Mutational analysis of a minibinder against a Gigaspora UNC-like protein

The binder covers an exposed strand of its target, the loop leading into that strand, and a neighbouring patch built around a histidine and a leucine. The target is an UNC-like C-terminal-domain-containing protein from Gigaspora, possibly a single domain of it, and the binder is a 72-residue miniprotein. All structures and binding effects described here are computed, and none has been measured.

Target sequence: MITRIVKDVIKNSSESETRLIPNYALLSSGARIIPHLTSSEYVGYPDEFVKRQVLKMFNIKPTQSKPAKIVLTSNNEAGNCFCFTGTHGQLAIHLSHNIKVVSITYEHLNPTLALDPDDMRRAPKTFEIVGISVDSQEKYDEYFQLGSFDYKLDGPPAQSFEINLQNLGLLPVMKAVILKIMGNWGDDELTCLYQVKVHGYVSKKI

Starting binder: QLRTFRFPYTPEMREFQRRGLELRGRGASPAELRALFRDYLERNPEALEEYRRHEGSRAYARFFFFFAPPAP

Predicted starting complex, target first:
């Protein structure tokens, strides 16, 4: 009994730890979406006027994506997500500060809050993280492949992914990151992202 | 272990990336995406040079849009 209570306290503390560390992908802190490196929003209605009128006639509401910047906020209620078409897409974030990236946290909708089973099937599964260095030359951006990871649908809603630290001393300071989604949990039509956090150490230059 | 890729930072590169993401979002075929990539490289010598330095690497193409290089 006491051991279980202590384990529950430790578990809850671990899950809340990311809330107490700086997030450099927070919109209110100055992080921004990089539009030309970010997938277009999913559109549920066809563009064609006639087809659109048919859907309205049958009271069919489109699935609506929020703007990509929603991913830089803590508003993780059902429907407050950025969606792109299909199972592959990407989200690019200009960080609020130049940092040596240590870890990324992805938080999906808590399954107990899902209004529709499809909310969970739209979660990202496999993804890669790419960093863009502040040391990029005037003519070139330097891109760094920081790792490949899997979001586990049967895990906690917020999951943290550590960058391989064996090269930490060689890792440059990053001004931006790209989250490249390579698959989802079973929705062939769209994938939805709720919140991304980026953690690390602020640095001026190396 | 830590791989780096260099890509020219130009308005043409930004437009190429925007078009690639748009076509992928519409479900464009691999052939359409390869054609976009080929056209970009043909018009942008510095990008072609960087692509050749990676010897047509799938990792380089996958980084940007999962493009495969055109067949010889």
């Amino acid at each position: 009994m006491i051991t279980r209570i202590v384990k529950d306290v430790i578990k809850n503390s671990s899950e809340s730890e990311t809330r107490l560390i700086p997030n450099y992908a927070l919109l209110s802190s100055g992080a921004r979406i990089i539009p030309h490196l970010t997938s277009s929003e999913y559109v549920g209605y066809p563009d064609e006027f006639v087809k659109r009128q048919v859907l309205k006639m049958f009271n069919i509401k489109p699935t609506q994506s929020k703007p990509a910047k929603i991913v830089l906020t803590s508003n993780n209620e059902a429907g407050n997500c950025f969606c792109f078409t299909g199972t592959h897409g990407q989200l690019a974030i200009h960080l609020s500060h130049n940092i040596k990236v240590v870890s990324i946290t992805y938080e999906h909708l808590n399954p107990t809050l899902a209004l529709d089973p499809d909310d969970m099937r739209r979660a990202p599964k496999t993804f890669e993280i790419v960093g863009i260095s502040v040391d990029s030359q005037e003519k070139y951006d330097e891109y760094f492949q920081l790792g490949s990871f899997d979001y586990k649908l049967d895990g906690p809603p917020a999951q943290s992914f550590e960058i391989n630290l064996q090269n930490l001393g060689l890792l440059p300071v990053m001004k931006a990151v790209i989250l490249k989604i390579m698959g989802n949990w079973g929705d062939d039509e769209l994938t939805c992202l709720y919140q991304v956090k980026v953690h690390g150490y602020v640095s001026k230059k190396i | 272990q830590l791989r780096t890729f260099r890509f020219p930072y130009t308005p043409e590169m930004r437009e190429f990336q925007r078009r690639g993401l748009e076509l992928r979002g519409r479900g464009a075929s691999p052939a359409e995406l390869r054609a976009l990539f080929r056209d970009y490289l043909e018009r942008n010598p510095e990008a072609l040079e960087e692509y050749r330095r990676h010897e047509g690497s799938r990792a380089y193409a996958r980084f940007f849009f999962f493009f495969a290089p055109p067949a010889p």

In the starting model, binder residues Arg3, Phe5, Phe7 and Tyr9 pair backbone to backbone with target Gln145, Tyr143, Asp141 and Lys139, respectively. The binder's first helix lies across target His36 and Leu37, while its fourth helix places Arg62 against target Glu128 and Phe63 against target Val130 and Tyr143. Each step mutates the working design, meaning the best design so far, and is compared with it.

Step 1 combines Tyr9 to Asp, Arg14 to Glu and Gln17 to Ala. For binding to the target, the set is predicted to be strongly detrimental. The original residues rest on target Asp141, His36 and Leu37, respectively, and the variant cannot be placed reliably. Repulsion between the new aspartate and target Asp141 may contribute, but no single mutation can be blamed. The starting design stays.

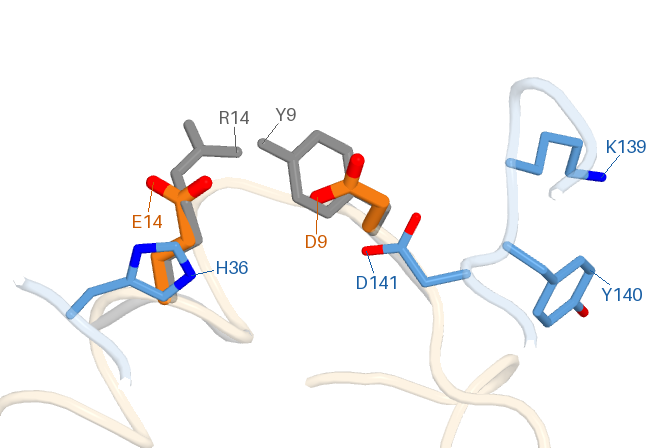
Tyr9 to Asp and Arg14 to Glu, laid onto the earlier design's pose near target His36, Lys139, Tyr140 and Asp141, with old side chains gray, new ones orange and target residues blue. These views use one predicted model apiece and draw its polar contacts as dashes; some don't hold up in repeat predictions, and the text doesn't count them.

In step 2, the Gln17 to Leu form of the binder is predicted to grip the target less tightly. Glutamine, on the first helix, lies against target Leu37. Leucine might seem a natural partner there, yet the model finds no dependable binding arrangement. The polar amide may matter in a way its contact does not reveal, and it is retained.

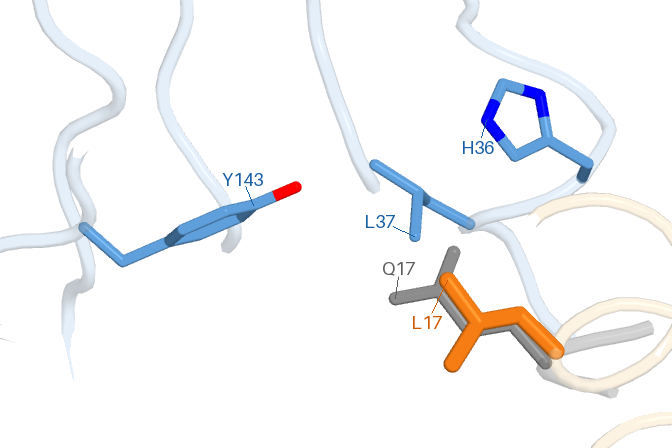
Gln17 to Leu beside target His36, Leu37 and Tyr143.

In step 3, the complex with the Ser variant at position 4, Thr4 to Ser, is computed to be tighter than that of the working design. Threonine, in the binder's strand, touches target Phe144. Serine keeps that contact and also packs against and hydrogen-bonds to target Glu142, which loses its salt bridge to binder Arg6. Removing the methyl group probably lets the hydroxyl turn toward the carboxylate. Ser4 is carried forward.

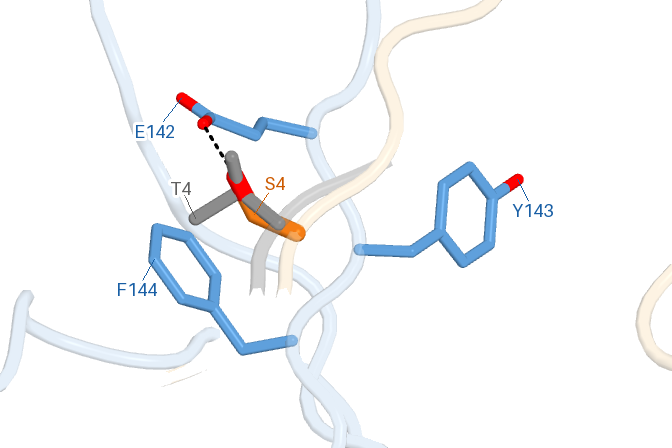
Thr4 to Ser beside target Glu142, Tyr143 and Phe144.

Step 4 introduces Arg6 to Tyr and Arg18 to Thr, and the prediction is a far poorer binder than the working design. Arg6 in the strand leans on target Tyr140, and Arg18 in the first helix on target His36. With no trustworthy model of the new complex, contacts cannot explain the loss. Both mutations are dropped.

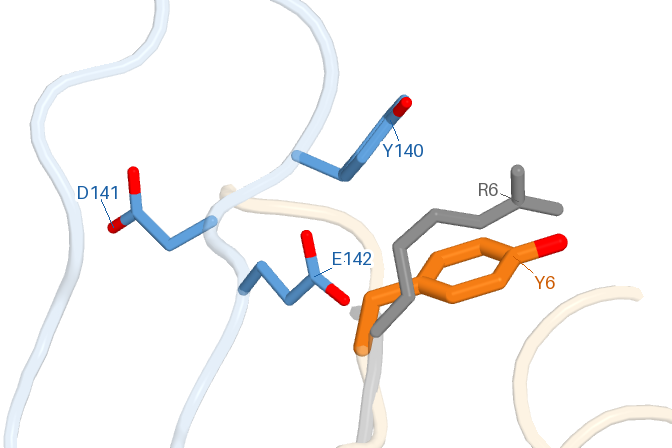
Arg6 to Tyr beside target Tyr140, Asp141 and Glu142.

In the presence of Phe7 to Ile and Arg14 to Glu, step 5, predicted binding appears enhanced. Ile7 preserves the backbone bond to target Asp141 and the packing against target Tyr143, and Glu14 meets target His36 as arginine does. The unchanged contacts leave the cause open, although branched isoleucine suits a strand and glutamate may suit a nearby histidine. Both are kept, so Glu14, also present in step 1, is acceptable in this setting.

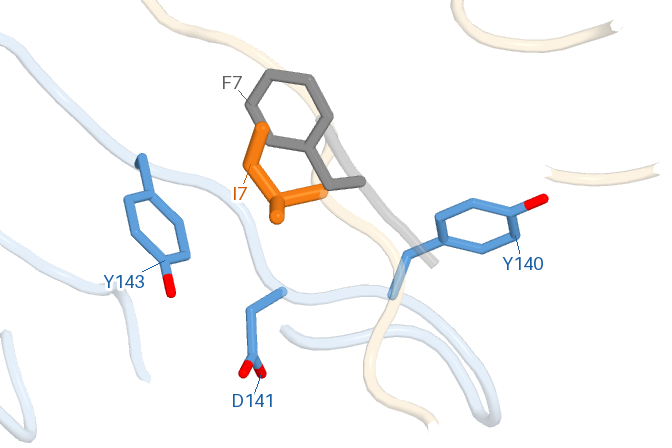
Phe7 to Ile beside target Tyr140, Asp141 and Tyr143.

Step 6 builds Tyr9 to Lys, Arg24 to Lys and Phe66 to Pro into the working design. The variant is predicted to be the stronger binder. In the loop after the strand, Tyr9 rests on target Tyr140. Lys9 keeps the backbone pairing, lies along target Lys139, Tyr140 and Asp141, and hydrogen-bonds to target Ser136 and the Gln137 backbone. In the first helix, Arg24 only grazes target His88, whereas Lys24 bonds to the target backbone at Thr85 and His88. Binder position 66 has no lasting contact in either form. The lysines are plausible contributors, though neither is tested alone, and all three mutations are adopted.

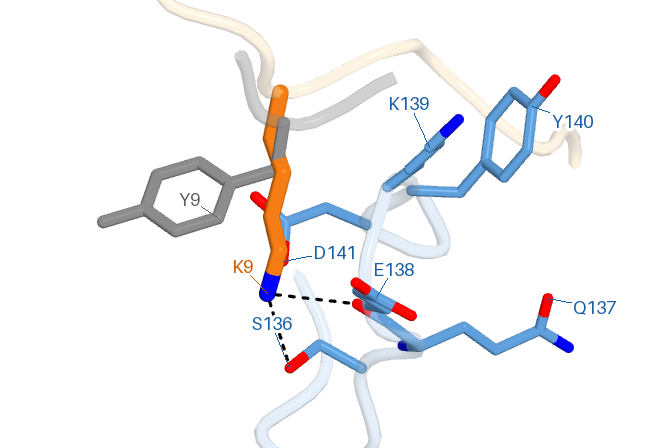
Tyr9 to Lys beside the target stretch from Ser136 to Asp141.

Step 7 pairs Phe5 to Asn with Leu21 to Ile. For binding, the pair is predicted to be detrimental. Asn5 still pairs with the backbone of target Tyr143 but lacks the ring's contact with target Gln145. Ile21, in the first helix, stays on target Leu37 and trades target Thr38 for Ser39 and Gln90, while binder Gly25 loses its bond to target Thr85. Either the missing ring or a shifted helix could be responsible. Neither mutation is kept.

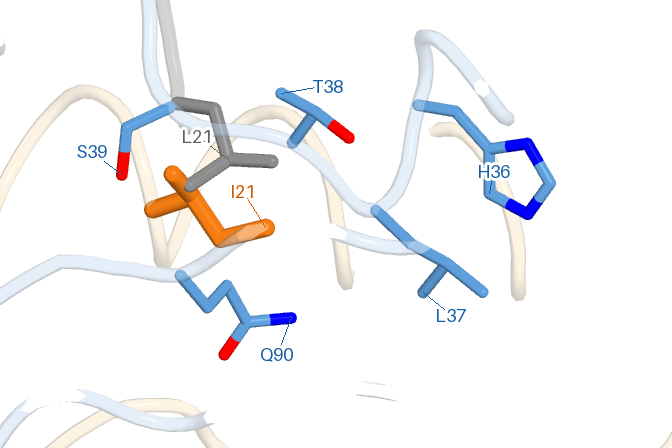
Leu21 to Ile beside target His36, Leu37, Thr38, Ser39 and Gln90.

In step 8, the form with Phe5 to Tyr and Lys9 to Glu is expected to grip the target about as tightly as the working design. Both backbone pairings survive, but Tyr5 leaves target Gln145. Glu9 gives up the bonds to target Ser136 and Gln137 and brings its negative charge near target Asp141. Those lost contacts seem dispensable, unless one mutation offsets the other. The working design is unchanged.

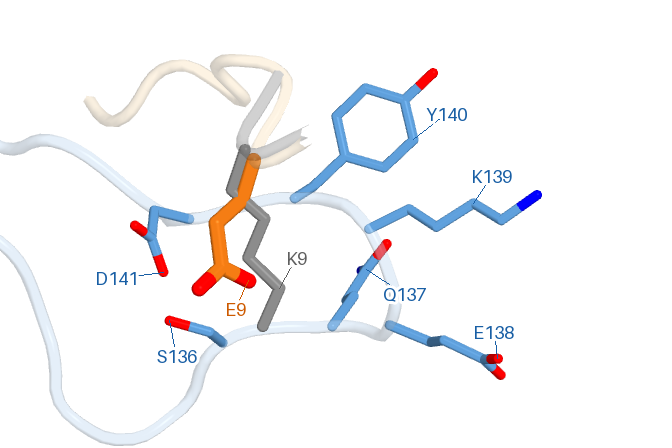
Lys9 to Glu beside the target stretch from Ser136 to Asp141.

In step 9, the complex carrying Ser4 to Val and Ile7 to Glu is modelled as less tight than that of the working design. Val4 touches target Phe144 but has no hydroxyl for target Glu142. Glu7 keeps its backbone bond but no longer packs against target Tyr143, a surface that probably prefers a nonpolar partner. Binder Arg3 also loses its backbone pairing with target Gln145. The variant is set aside.

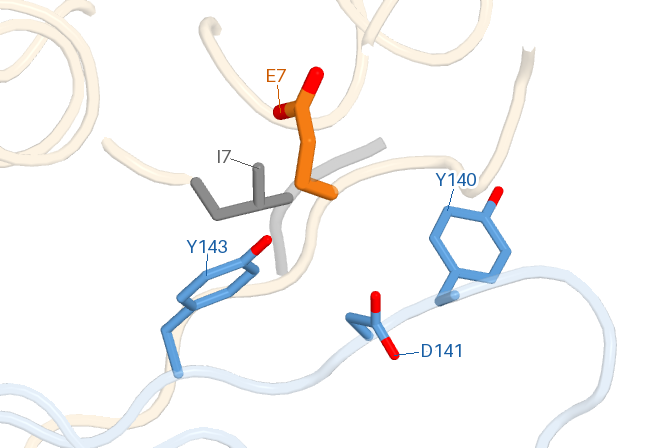
Ile7 to Glu beside target Tyr140, Asp141 and Tyr143.

Step 10 places Glu46 to Leu and Glu50 to Phe in the third helix, giving a binder predicted to be on par with the working design. The salt bridge from binder position 46 to target Lys139 gives way to a glancing contact. Phe50 takes over the glutamate's contact with target Tyr140, which binder Pro8 leaves. Extra hydrophobic surface here appears to bring no net gain, and both glutamates remain.

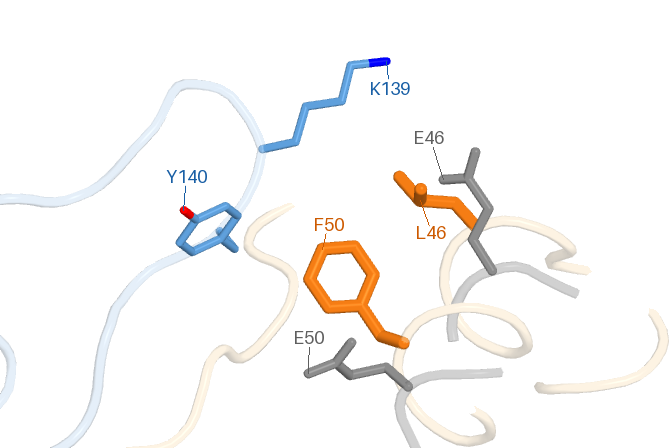
Glu46 to Leu and Glu50 to Phe beside target Lys139 and Tyr140.

With Phe5 to Arg and Lys9 to Arg in step 11, computed binding appears diminished. Arg5 keeps only the backbone pairing. Arg9 forms a salt bridge with target Asp141, but it exchanges the bonds to target Ser136 and Gln137 for one to the Glu138 backbone and approaches the positive target Lys175. That repulsion or the loss of the binder's aromatic ring may outweigh the salt bridge. Both mutations are discarded.

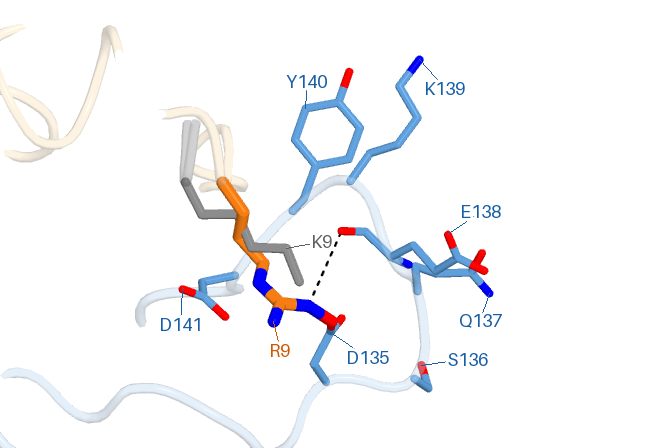
Lys9 to Arg beside the target stretch from Asp135 to Asp141.

Step 12 derives a variant with Arg3 to Lys, Phe5 to Leu and Arg6 to Lys from the working design. It is predicted to be the weaker binder. Arg3 bonds to target Gln145 through backbone and side chain, whereas Lys3 merely brushes that strand. Leu5 also loses contact with target Gln145, while Lys6 stays on target Tyr140. These conservative changes together seem to loosen one end of the strand pairing, and none is retained.

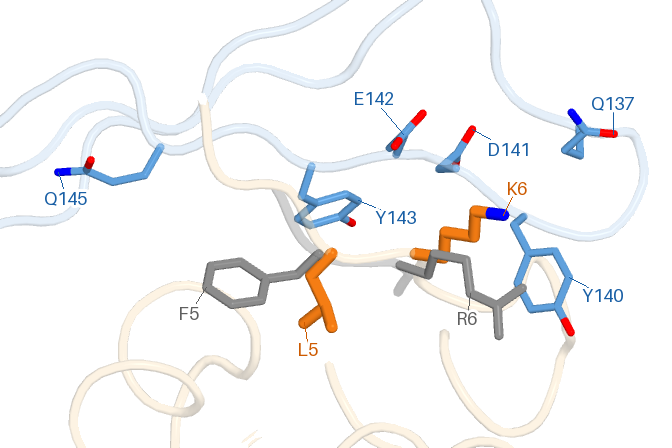
Phe5 to Leu and Arg6 to Lys beside target Tyr140, Glu142, Tyr143 and Gln145.

Step 13 combines Arg3 to Gln and Arg58 to Pro. For binding, the combination is predicted to be beneficial. Gln3, just ahead of the strand, holds the backbone pairing with target Gln145 without arginine's additional hydrogen bond. Binder position 58 has no stable target contact before or after, but Phe63 in the same helix now reaches target Ile178. Proline may adjust how this fourth helix sits, although the step cannot establish that. Both mutations go forward.

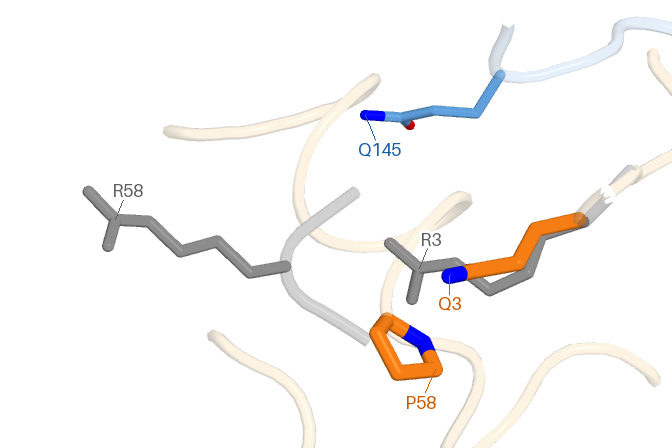
Arg3 to Gln and Arg58 to Pro, shown with target Gln145.

In step 14, the form with Met13 to Phe, Arg52 to Glu and His54 to Gln is predicted to grip the target more tightly. Met13, in the first helix, makes no persistent contact, whereas Phe13 settles against target Leu37. Binder positions 52 and 54, in the third helix, stay off the interface, and binder Glu46 replaces Glu50 against target Tyr140. The new hydrophobic contact is the most direct explanation, though indirect effects remain possible. All three mutations join the working design.

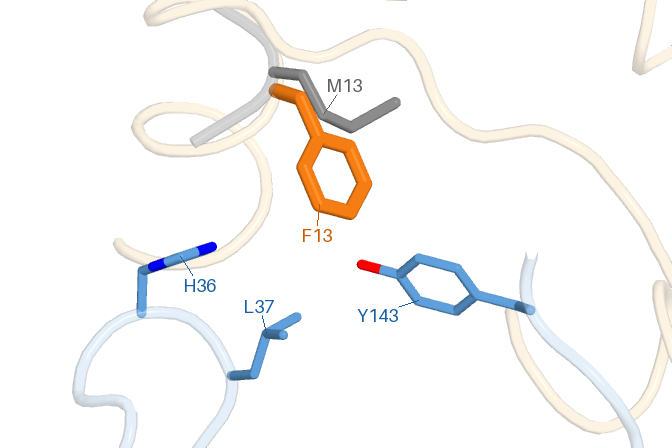
Met13 to Phe beside target His36, Leu37 and Tyr143.

In step 15, the complex with the Glu14 to Ile variant is computed to be less tight than that of the working design. Both side chains touch target His36, but with isoleucine, binder Phe13 leaves target Leu37 and binder Leu21 leaves target Ser39. A branched, nonpolar residue may unsettle the seating of the first helix. Glu14 stays.

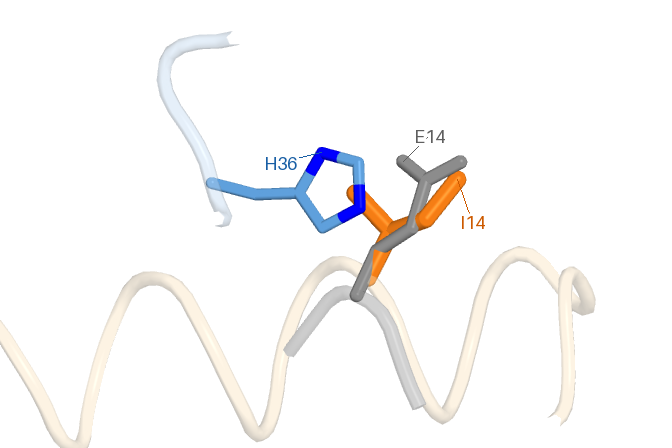
Glu14 to Ile beside target His36.

Step 16 puts Phe13 to Asn, Leu21 to Val and Glu22 to Val in the first helix, and the prediction is a much poorer binder. Asn13 loses the ring's contact with target Leu37, the shorter Val21 no longer reaches target Thr38, and Val22 gives up a faint contact with target Ser40. Thinner hydrophobic packing and valine's low helix propensity are both plausible causes. The variant is not kept.

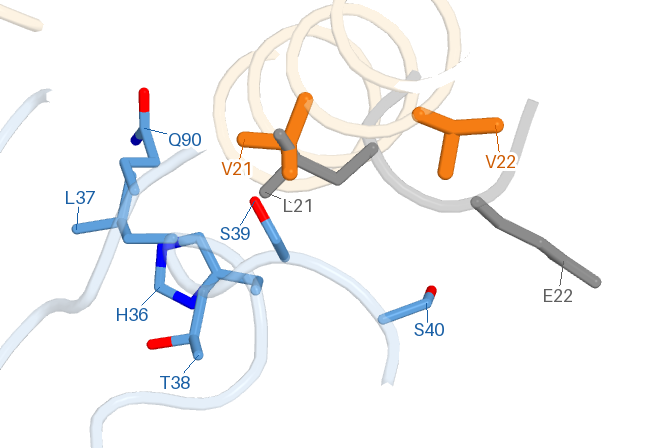
Leu21 to Val and Glu22 to Val beside target His36 through Ser40 and Gln90.

In the presence of Gln3 to Val, Phe5 to Ile and Glu14 to Asn, step 17, predicted binding appears greatly diminished. Val3 and Ile5 retain their backbone pairings, but Ile5 lacks the packing that Phe5 by now makes against target Tyr143. Asn14 adds a hydrogen bond to target His36, while binder Leu21 and Ala59 lose touch with target Ser39 and Gln145, respectively. The result fits a preference for an aromatic residue at binder position 5 without isolating it. The mutations are dropped.

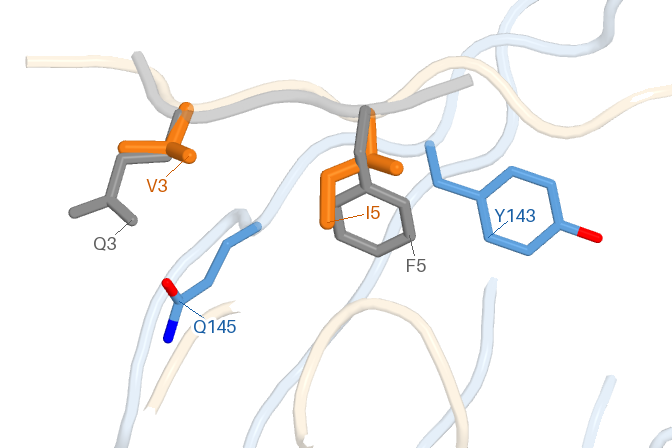
Phe5 to Ile and Gln3 to Val beside target Tyr143 and Gln145.

The best design overall is the one from step 14, predicted to bind far better than the start. Its new residues are Gln3, Ser4, Ile7, Lys9, Phe13, Glu14, Lys24, Glu52, Gln54, Pro58 and Pro66.

Final binder: QLQSFRIPKTPEFEEFQRRGLELKGRGASPAELRALFRDYLERNPEALEEYERQEGSPAYARFFFPFAPPAP

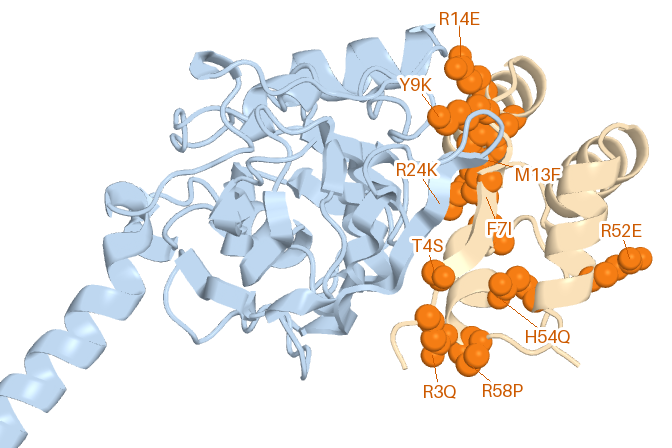
The whole final complex, with the target pale blue, the binder pale orange and side chains that differ from the start as orange spheres.

The predictions favor a binder whose residues 3, 5, 7 and 9 pair with the target backbone from Gln145 to Lys139. Along that stretch they favor a small hydroxyl at position 4 for target Glu142, a preference shown by a single mutation. Combined mutations point to an aromatic ring at 5 and a nonpolar residue at 7, both against target Tyr143. Lysine at binder position 9 fits the target loop, although glutamate is tolerated alongside Tyr5.

On the binder's first helix, the predictions favor large hydrophobic residues at 13 and 21 around target Leu37, polar Glu14 and Gln17 beside target His36, and Lys24 near the backbone of target His88. Binder Arg62 and Phe63 supply a salt bridge and hydrophobic packing but are never varied. The clearest changes to avoid are isoleucine at 14 and leucine at 17, each of which lowers predicted binding alone. On the weaker evidence of combined mutations, the predictions also disfavor a nonaromatic residue at 5, a negative charge at 7, and smaller side chains at 13 and 21.